# Side-chain swaps in a minibinder against a bacterial peptidase C39-like domain-containing protein

The target was a bacterial peptidase C39-like domain-containing protein.

Target sequence: MPDIVLNVPLVGQKTGLDGRPLMQPDPSGRMAQHGWMACWYASACMVSYFYRPGPRLGLPTVWQADAGLTLQAVNSLAMAEGLKTIAKPAAGLTCDTIADLLRRHGPIWAAGTYLDGHPMAGHAIVLTGVQTPFVLYNDPWEPKAKKRPAQWINSHLLNIPNALLVKDQTRS

Starting binder: DQILVIVHWEVLGKLIRYLRKGDKKKLEEAVEEAIKLLKEYEGGYLSESIAEKFIKYTSKFLDFIGVDSKLFKKVFRKIYKRLQ

Predicted structure:
Amino acid sequence: MPDIVLNVPLVGQKTGLDGRPLMQPDPSGRMAQHGWMACWYASACMVSYFYRPGPRLGLPTVWQADAGLTLQAVNSLAMAEGLKTIAKPAAGLTCDTIADLLRRHGPIWAAGTYLDGHPMAGHAIVLTGVQTPFVLYNDPWEPKAKKRPAQWINSHLLNIPNALLVKDQTRS
Amino acid sequence: DQILVIVHWEVLGKLIRYLRKGDKKKLEEAVEEAIKLLKEYEGGYLSESIAEKFIKYTSKFLDFIGVDSKLFKKVFRKIYKRLQ
């Protein structure tokens, strides 16, 4: 399978468009950096903005609370952002299978233990390309474009039905 | 391992919120929820080994984002002992 690189906008979960920290009053009323639990949102924005730049949609009340996205709410995110679930390939996530998925579906929102230094933290990222033997992805945390071997991407994927989301190109 | 991640995904937002707010009662409720979920996934019993692993990884994340992990650890161990 030939390599592929998609030009996906990098969106930070804790930063504004100017790259500065998002600052909002926390529940105690003090100004604090916002978006600590917003990887799901920033990653959904990256997928959406690849096709059409626009306002941030997502689930505004969840984002504003900075409460993180519950697993049951992933379908609601998909509805709000015009995304759909894709199945993990039977052969697993390899450079070949990821390159095929990226060609067919565009950027892939992926949920797993993908936060560097925090191996038990659930985190959403966006798969953006394959330069064999590496998978390229945007991490909304820093934010930063990163690369990892495909076996790392595969073994860290969360074992839930909705771990992989793509833009539903059959919807208006 | 996936169990710890799933429980973390469900409760971490509440833990951070109540630690930042200083709402000790709500923090205790969220910790109790975490322990009950862990017990449920562990077949009704939460071993000290698994509890300490959850504390370790949660505290590491809290420290990383600048949230008071000392209060979290204290509350978690208190509620865990109570629910034994």

All structures here were modelled, and every effect on binding is a prediction drawn from them, not a measurement.

## D1W+Y57T+F64L

Binder D1, at the N-terminus, grazed target M120. In the binder's third helix, Y57 rested on M120 too, and F64 lay against target H118 and W141.

Computed binding stayed about level, so the starting design remained the parent sequence. W1, T57 and the binder's H8 all contacted M120, while L64 kept both of the phenylalanine's partners. Smaller side chains apparently sufficed at 57 and 64 in this combination.

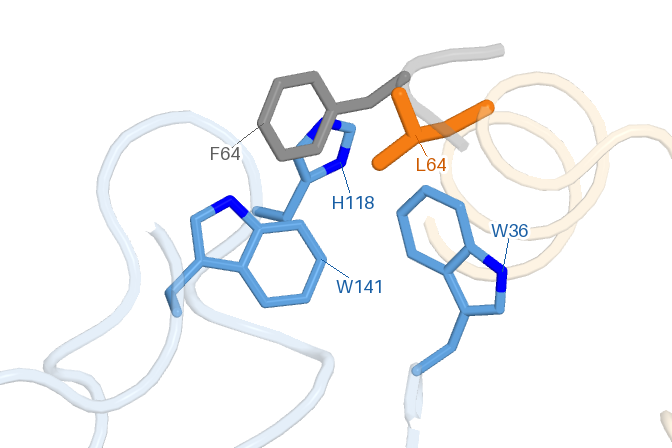
F64L beside target W36, H118 and W141, with the old side chain in gray, the new one in orange and target residues in blue. In every panel, a dashed line is a polar contact in that particular model; the discussion ignores those that don't recur across predictions.

## Q2V+F64M+I65E

Q2, in the binder's first helix, touched target L158 and hydrogen-bonded to the N159 backbone. F64 met target H118 and W141, and its neighbor I65 leaned on target W36.

The predicted effect was negative. The mutant could not be placed reliably on the target, leaving no contacts to interpret. Valine has no side-chain hydrogen-bonding group, and glutamate would bring charge to a greasy contact, so either may have contributed.

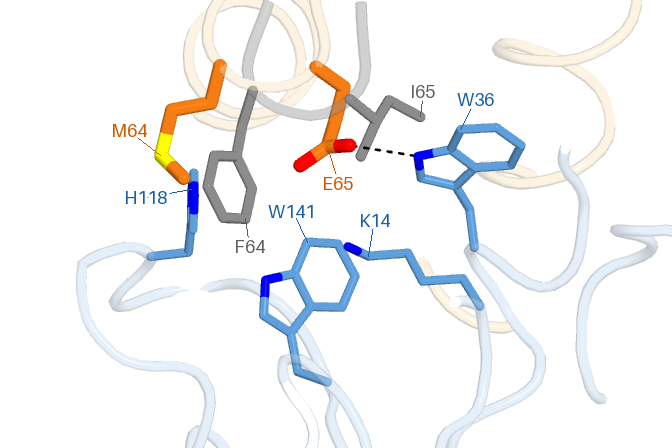
I65E and F64M with target K14, W36, H118 and W141.

## E10D+R20E+K21F+I65F

Along the binder's first helix, E10 brushed target T70 and L71, R20 brushed W36 and D66, and K21 lay on P27. Binder I65 contacted target W36.

The calculation disfavored this mutant and gave no trustworthy binding geometry. Reversing the charge at 20, near a target aspartate, was one plausible cost, but the swaps could not be separated.

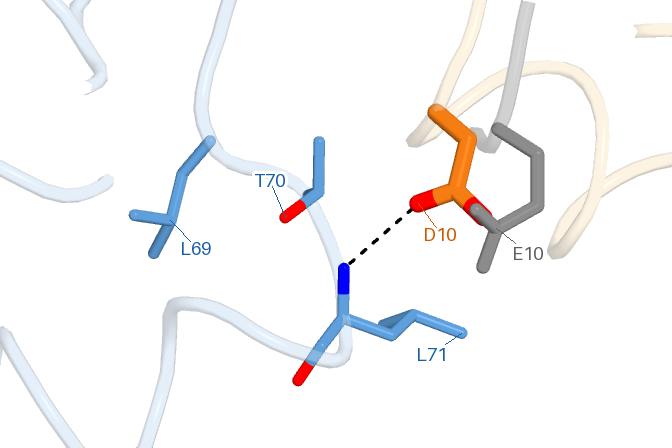
E10D with target L69, T70 and L71.

## E10L+Y57A+I65N

Binder E10 had only glancing contact with target T70 and L71, whereas Y57 sat on target M120 and I65 on W36.

Computed binding went down, and the binder's placement was again uncertain. Alanine and asparagine both offer less nonpolar surface than the residues they replaced, which may have weakened the third helix's hold.

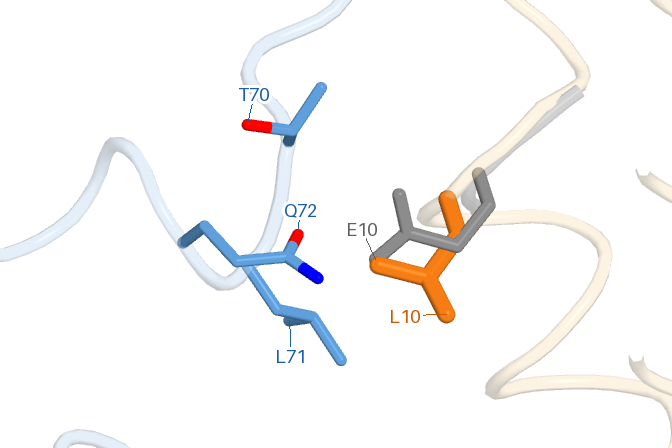
E10L with target T70, L71 and Q72.

## D1N+I16T+R20K+F64L

Binder D1 skimmed target M120, and R20 skimmed W36 and D66. I16, in the first helix, pressed on target M37, and F64 on H118 and W141.

This combination was predicted to boost binding and became the parent sequence. N1 and T16 had no consistent partners, K20 lightly touched target S28 and W36, and L64 retained H118 and W141. These contacts did not explain the gain, and F64L had already appeared in a neutral mutant.

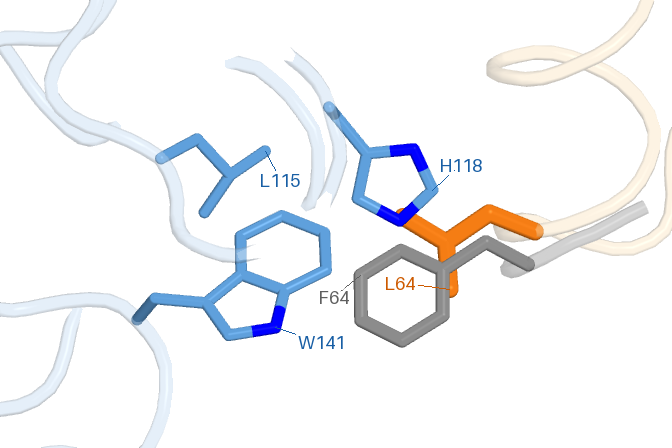
F64L with target L115, H118 and W141.

## K21Q+F54W+F61S+I65F

Binder K21 touched target P27. On the third helix, F54 just reached target M120, F61 nestled among M37, L115 and A121, and I65 met W36.

The modelled interface deteriorated. Q21 kept P27, W54 found no stable partner, and S61 only grazed target H118 and A121. Although F65 spread across target W36, M37 and W141, that probably did not make up for replacing a well-packed ring at 61 with a small polar group.

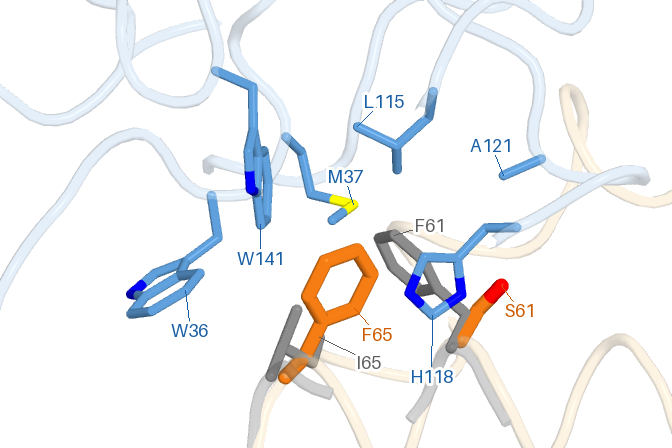
I65F and F61S with target W36, M37, L115, H118, A121 and W141.

## Q2Y+W9Y+Y57E+L64M

Binder Q2 hydrogen-bonded to the backbone of target L157 and N159. W9, in the first helix, bonded to the target L69 backbone while surrounded by T70, L71, A111, G122, H123 and L158. Y57 covered target P119 and M120, and L64 touched H118 and W141.

Computed binding fell sharply, and no dependable bound arrangement emerged. W9Y was a natural suspect, since tyrosine reproduces neither the indole's shape nor the position of its NH, but the other swaps also altered interface residues.

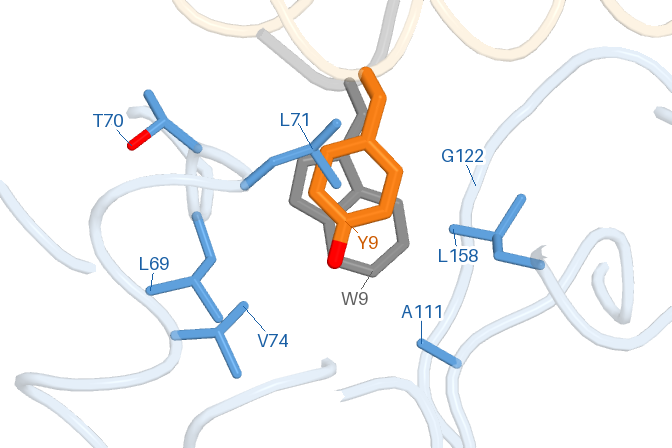
W9Y with target L69, T70, L71, V74, A111, G122 and L158.

## Q2W+R17I+K60E+F61L

Binder Q2 held the target's L157–N159 loop, and F61 contacted target M37, L115 and A121. R17 and K60 were marginal, brushing target A65 and H118 respectively.

The predicted effect was roughly neutral, and the parent sequence stayed. W2 lay along target H156, L157 and L158 without the hydrogen bonds, I17 reached A67, E60 had no lasting contact, and L61 kept only A121. New nonpolar packing may have offset the losses.

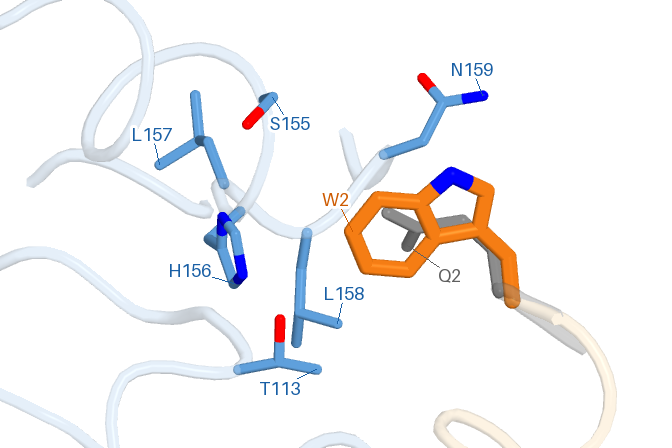
Q2W with target T113, S155, H156, L157, L158 and N159.

## Y57L+K60I+L64N

These swaps all fell on the binder's third helix, where Y57 met target P119 and M120, K60 skimmed H118, and L64 touched H118 and W141.

Together they were predicted to diminish binding. L57 kept only M120, I60 had no steady partner, and N64 lost W141. A polar amide is a poorer match than leucine for a tryptophan surface, which may account for part of the drop.

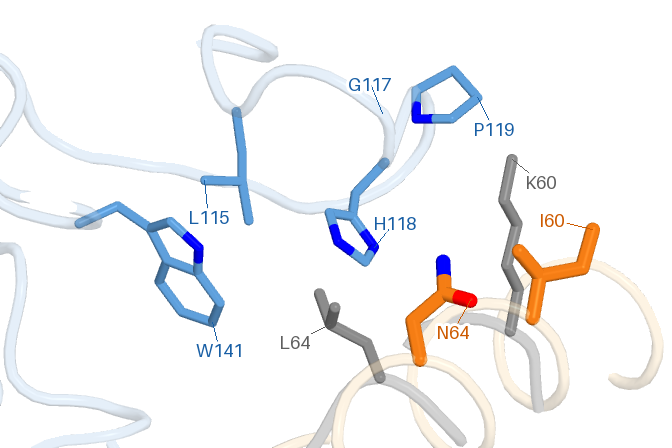
L64N and K60I with target L115, G117, H118, P119 and W141.

## Q2E

Binder Q2 rested on target L158 and hydrogen-bonded to the backbone at both L157 and N159.

With this swap alone, computed binding went down. E2 still bonded to N159 but lost L157 and L158. Glutamine's amide can both donate and accept hydrogen bonds, whereas a carboxylate only accepts them, so the loss of a donor was a likely cause.

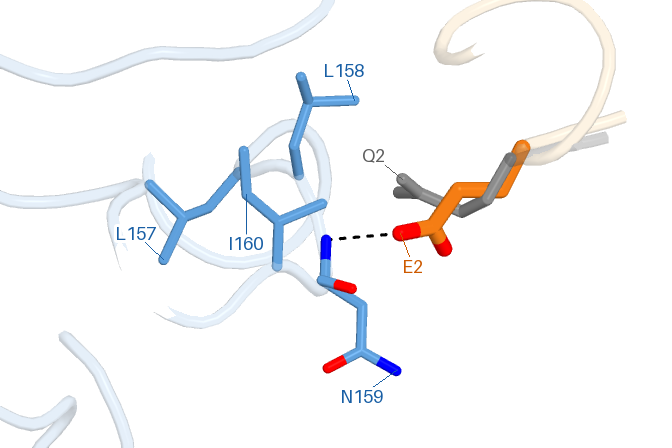
Q2E with target L157, L158, N159 and I160.

## N1E+H8M+E10D

Binder N1 had no regular partner, and H8, in the first helix, lay against target A121. In this parent sequence, E10 contacted target T70 and L71 and hydrogen-bonded to the L71 backbone.

The modelled interface improved, and all three swaps were carried forward. E1 grazed target M120, M8 stayed on A121, and D10 preserved the glutamate's interactions. Methionine may have suited the nonpolar alanine better, and the shorter aspartate may have bonded with less loss of flexibility, but neither was tested alone.

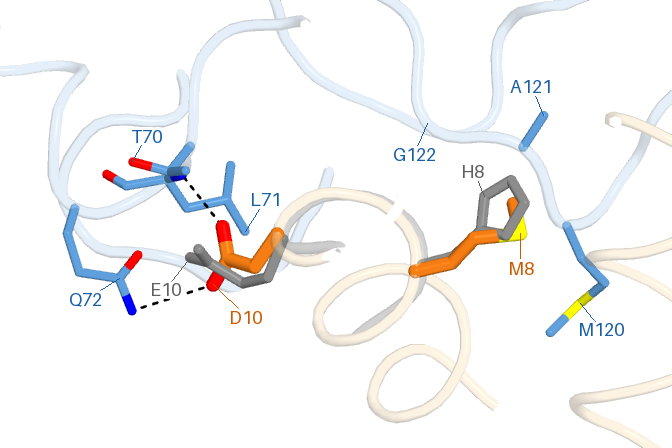
E10D and H8M with target T70, L71, Q72, M120, A121 and G122.

## K21R

Binder K21, far along the first helix, now had no consistent contact with the target.

The calculation showed no real preference, so lysine stayed. R21 only brushed target P27, and exchanging one flexible cation for another at the interface's edge apparently mattered little.

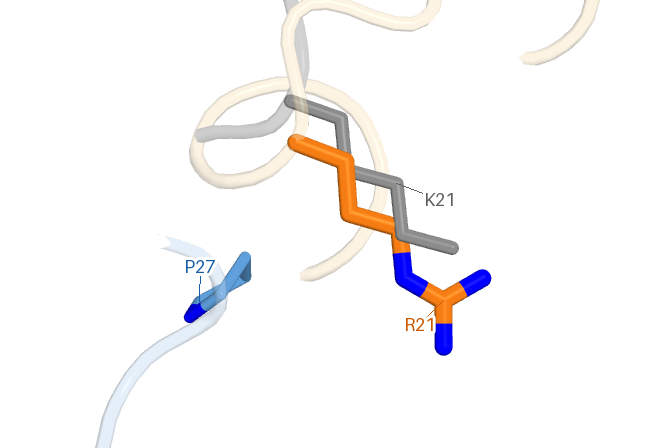
K21R with target P27.

## F61Y

The ring of binder F61 sat against target M37 and A121.

Computed binding was essentially unchanged, and the swap was not kept. Y61 contacted target M37 and L115 and hydrogen-bonded to the W36 backbone. That bond may only have repaid the cost of taking the hydroxyl out of water.

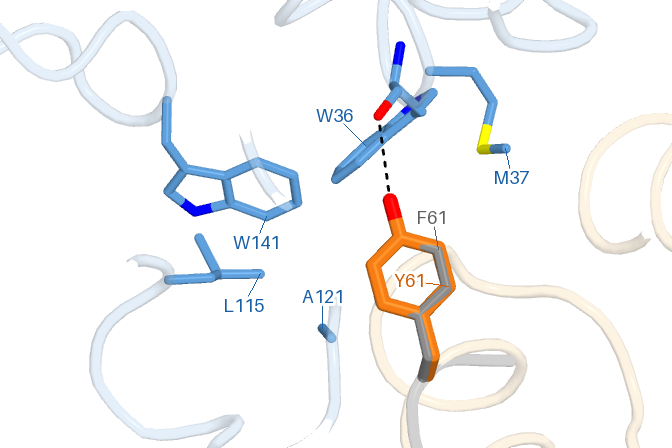
F61Y with target W36, M37, L115, A121 and W141.

## L12R

Binder L12, about a helical turn beyond W9, leaned on target M37.

The predicted effect was strongly positive, and this mutant became the parent sequence. R12 kept M37 and added a hydrogen bond to the target G122 backbone, while binder K20 gained contact with target D26. Arginine probably served two purposes, its hydrocarbon stem standing in for leucine and its guanidinium reaching a backbone carbonyl.

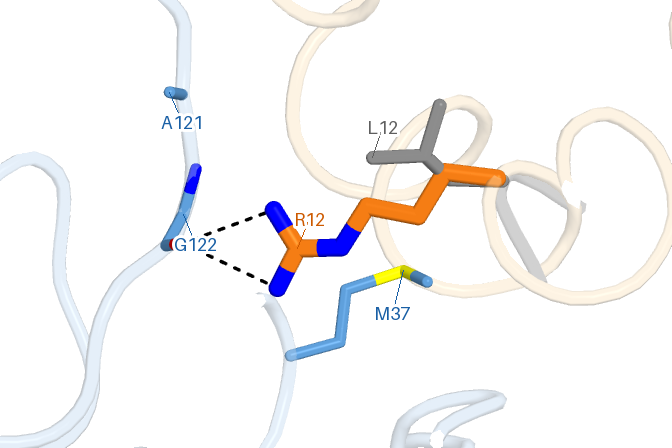
L12R with target M37, A121 and G122.

## R12Q

Binder R12 spanned target M37 and the backbone of G122.

Glutamine was predicted to diminish binding greatly. Q12 still touched M37, but the G122 bond disappeared, as did the contact between binder K20 and target D26. Polarity alone seemed insufficient, presumably because glutamine lacked arginine's reach or charge.

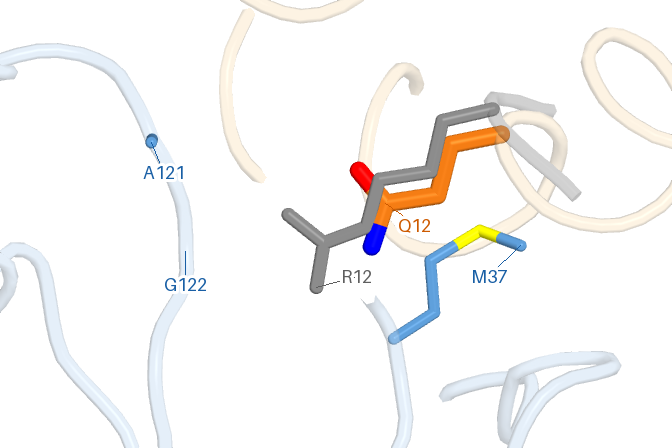
R12Q with target M37, A121 and G122.

## Q2K+V5I+W9Q+I65M

Binder Q2 bonded to the target's L157–N159 loop, and V5 fitted against target T113, M120 and L158. W9 filled its site between target L71 and H123 while bonding to L69, and I65 touched W36.

The modelled interface deteriorated badly. K2 hardly reached target N159 and I5 lost L158, although M65 added M37 and W141. Q9 kept the L69 hydrogen bond but none of the tryptophan's packing, suggesting that the bond could not substitute for the ring. The losses at 2 and 5 may also have counted.

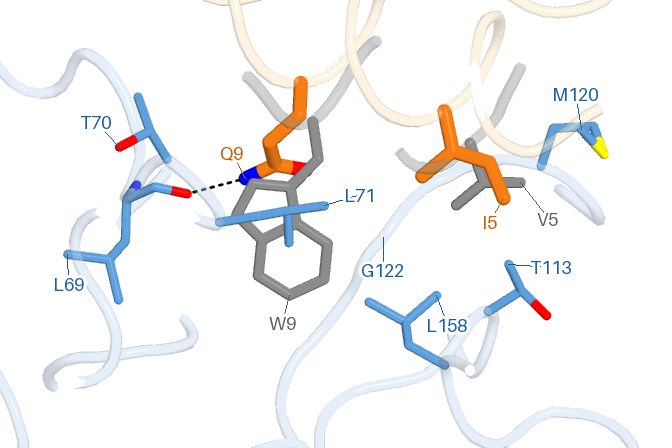
W9Q and V5I with target L69, T70, L71, T113, M120, G122 and L158.

## D10E+R12L+K20R

Binder D10 touched target T70 and bonded to the L71 backbone, while R12 engaged M37 and G122. K20 lay against target P27 and formed a salt bridge with D26.

The calculation strongly disfavored this mutant, and it was dropped. E10 added a bond to the target Q72 backbone, but L12 lost G122 and R20 lost D26. Given the single swaps at 12, removing that arginine was the likeliest main cause.

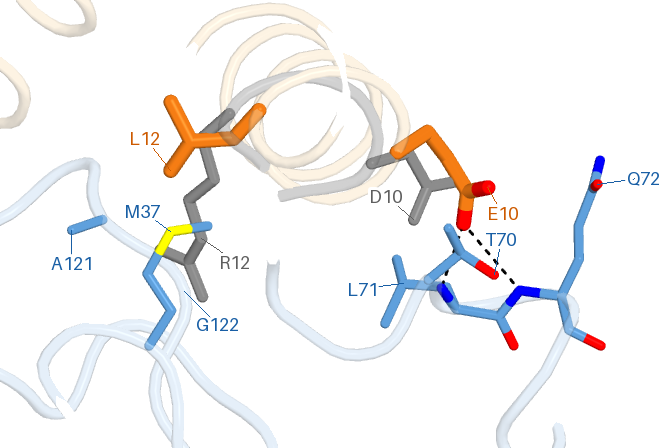
D10E and R12L with target M37, T70, L71, Q72, A121 and G122.

## The final sequence

The best design overall was the L12R mutant, which differed from the start by D1E+H8M+E10D+L12R+I16T+R20K+F64L. Its computed binding was far above that of the starting design, and its interface was modelled with confidence.

Final binder: EQILVIVMWDVRGKLTRYLKKGDKKKLEEAVEEAIKLLKEYEGGYLSESIAEKFIKYTSKFLDLIGVDSKLFKKVFRKIYKRLQ

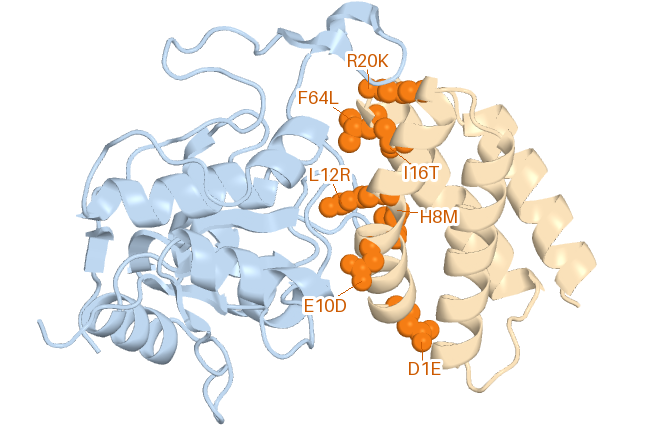
The whole final complex, with the target in pale blue, the binder in pale orange and side chains that differ from the start as orange spheres.

## What this target wants from a binder

The predictions favored a first helix combining nonpolar packing with hydrogen bonds to the target's backbone. The clearest preference was arginine at binder position 12, lying on target M37 and bonding to G122, where leucine and glutamine both fared far worse. Position 2 preferred glutamine to glutamate at the target's L157–N159 loop. Tryptophan at 9 appeared to be the central anchor, though it was only ever replaced alongside other residues.

Around these, the favored design placed nonpolar binder residues L4, V5, I6 and M8 against target L71, T113, M120, A121 and L158. Binder D10 bonded to target L71 and K20 paired with target D26, but neither was tested alone.

On the binder's third helix, the models favored largely hydrophobic side chains: phenylalanine or tyrosine at 61 against target M37, leucine or phenylalanine at 64 against H118 and W141, and isoleucine at 65 against W36. Small polar or acidic residues at these positions appeared only in disfavored combinations, so the predictions argue tentatively for avoiding them, and more firmly against giving up R12 or putting glutamate at 2.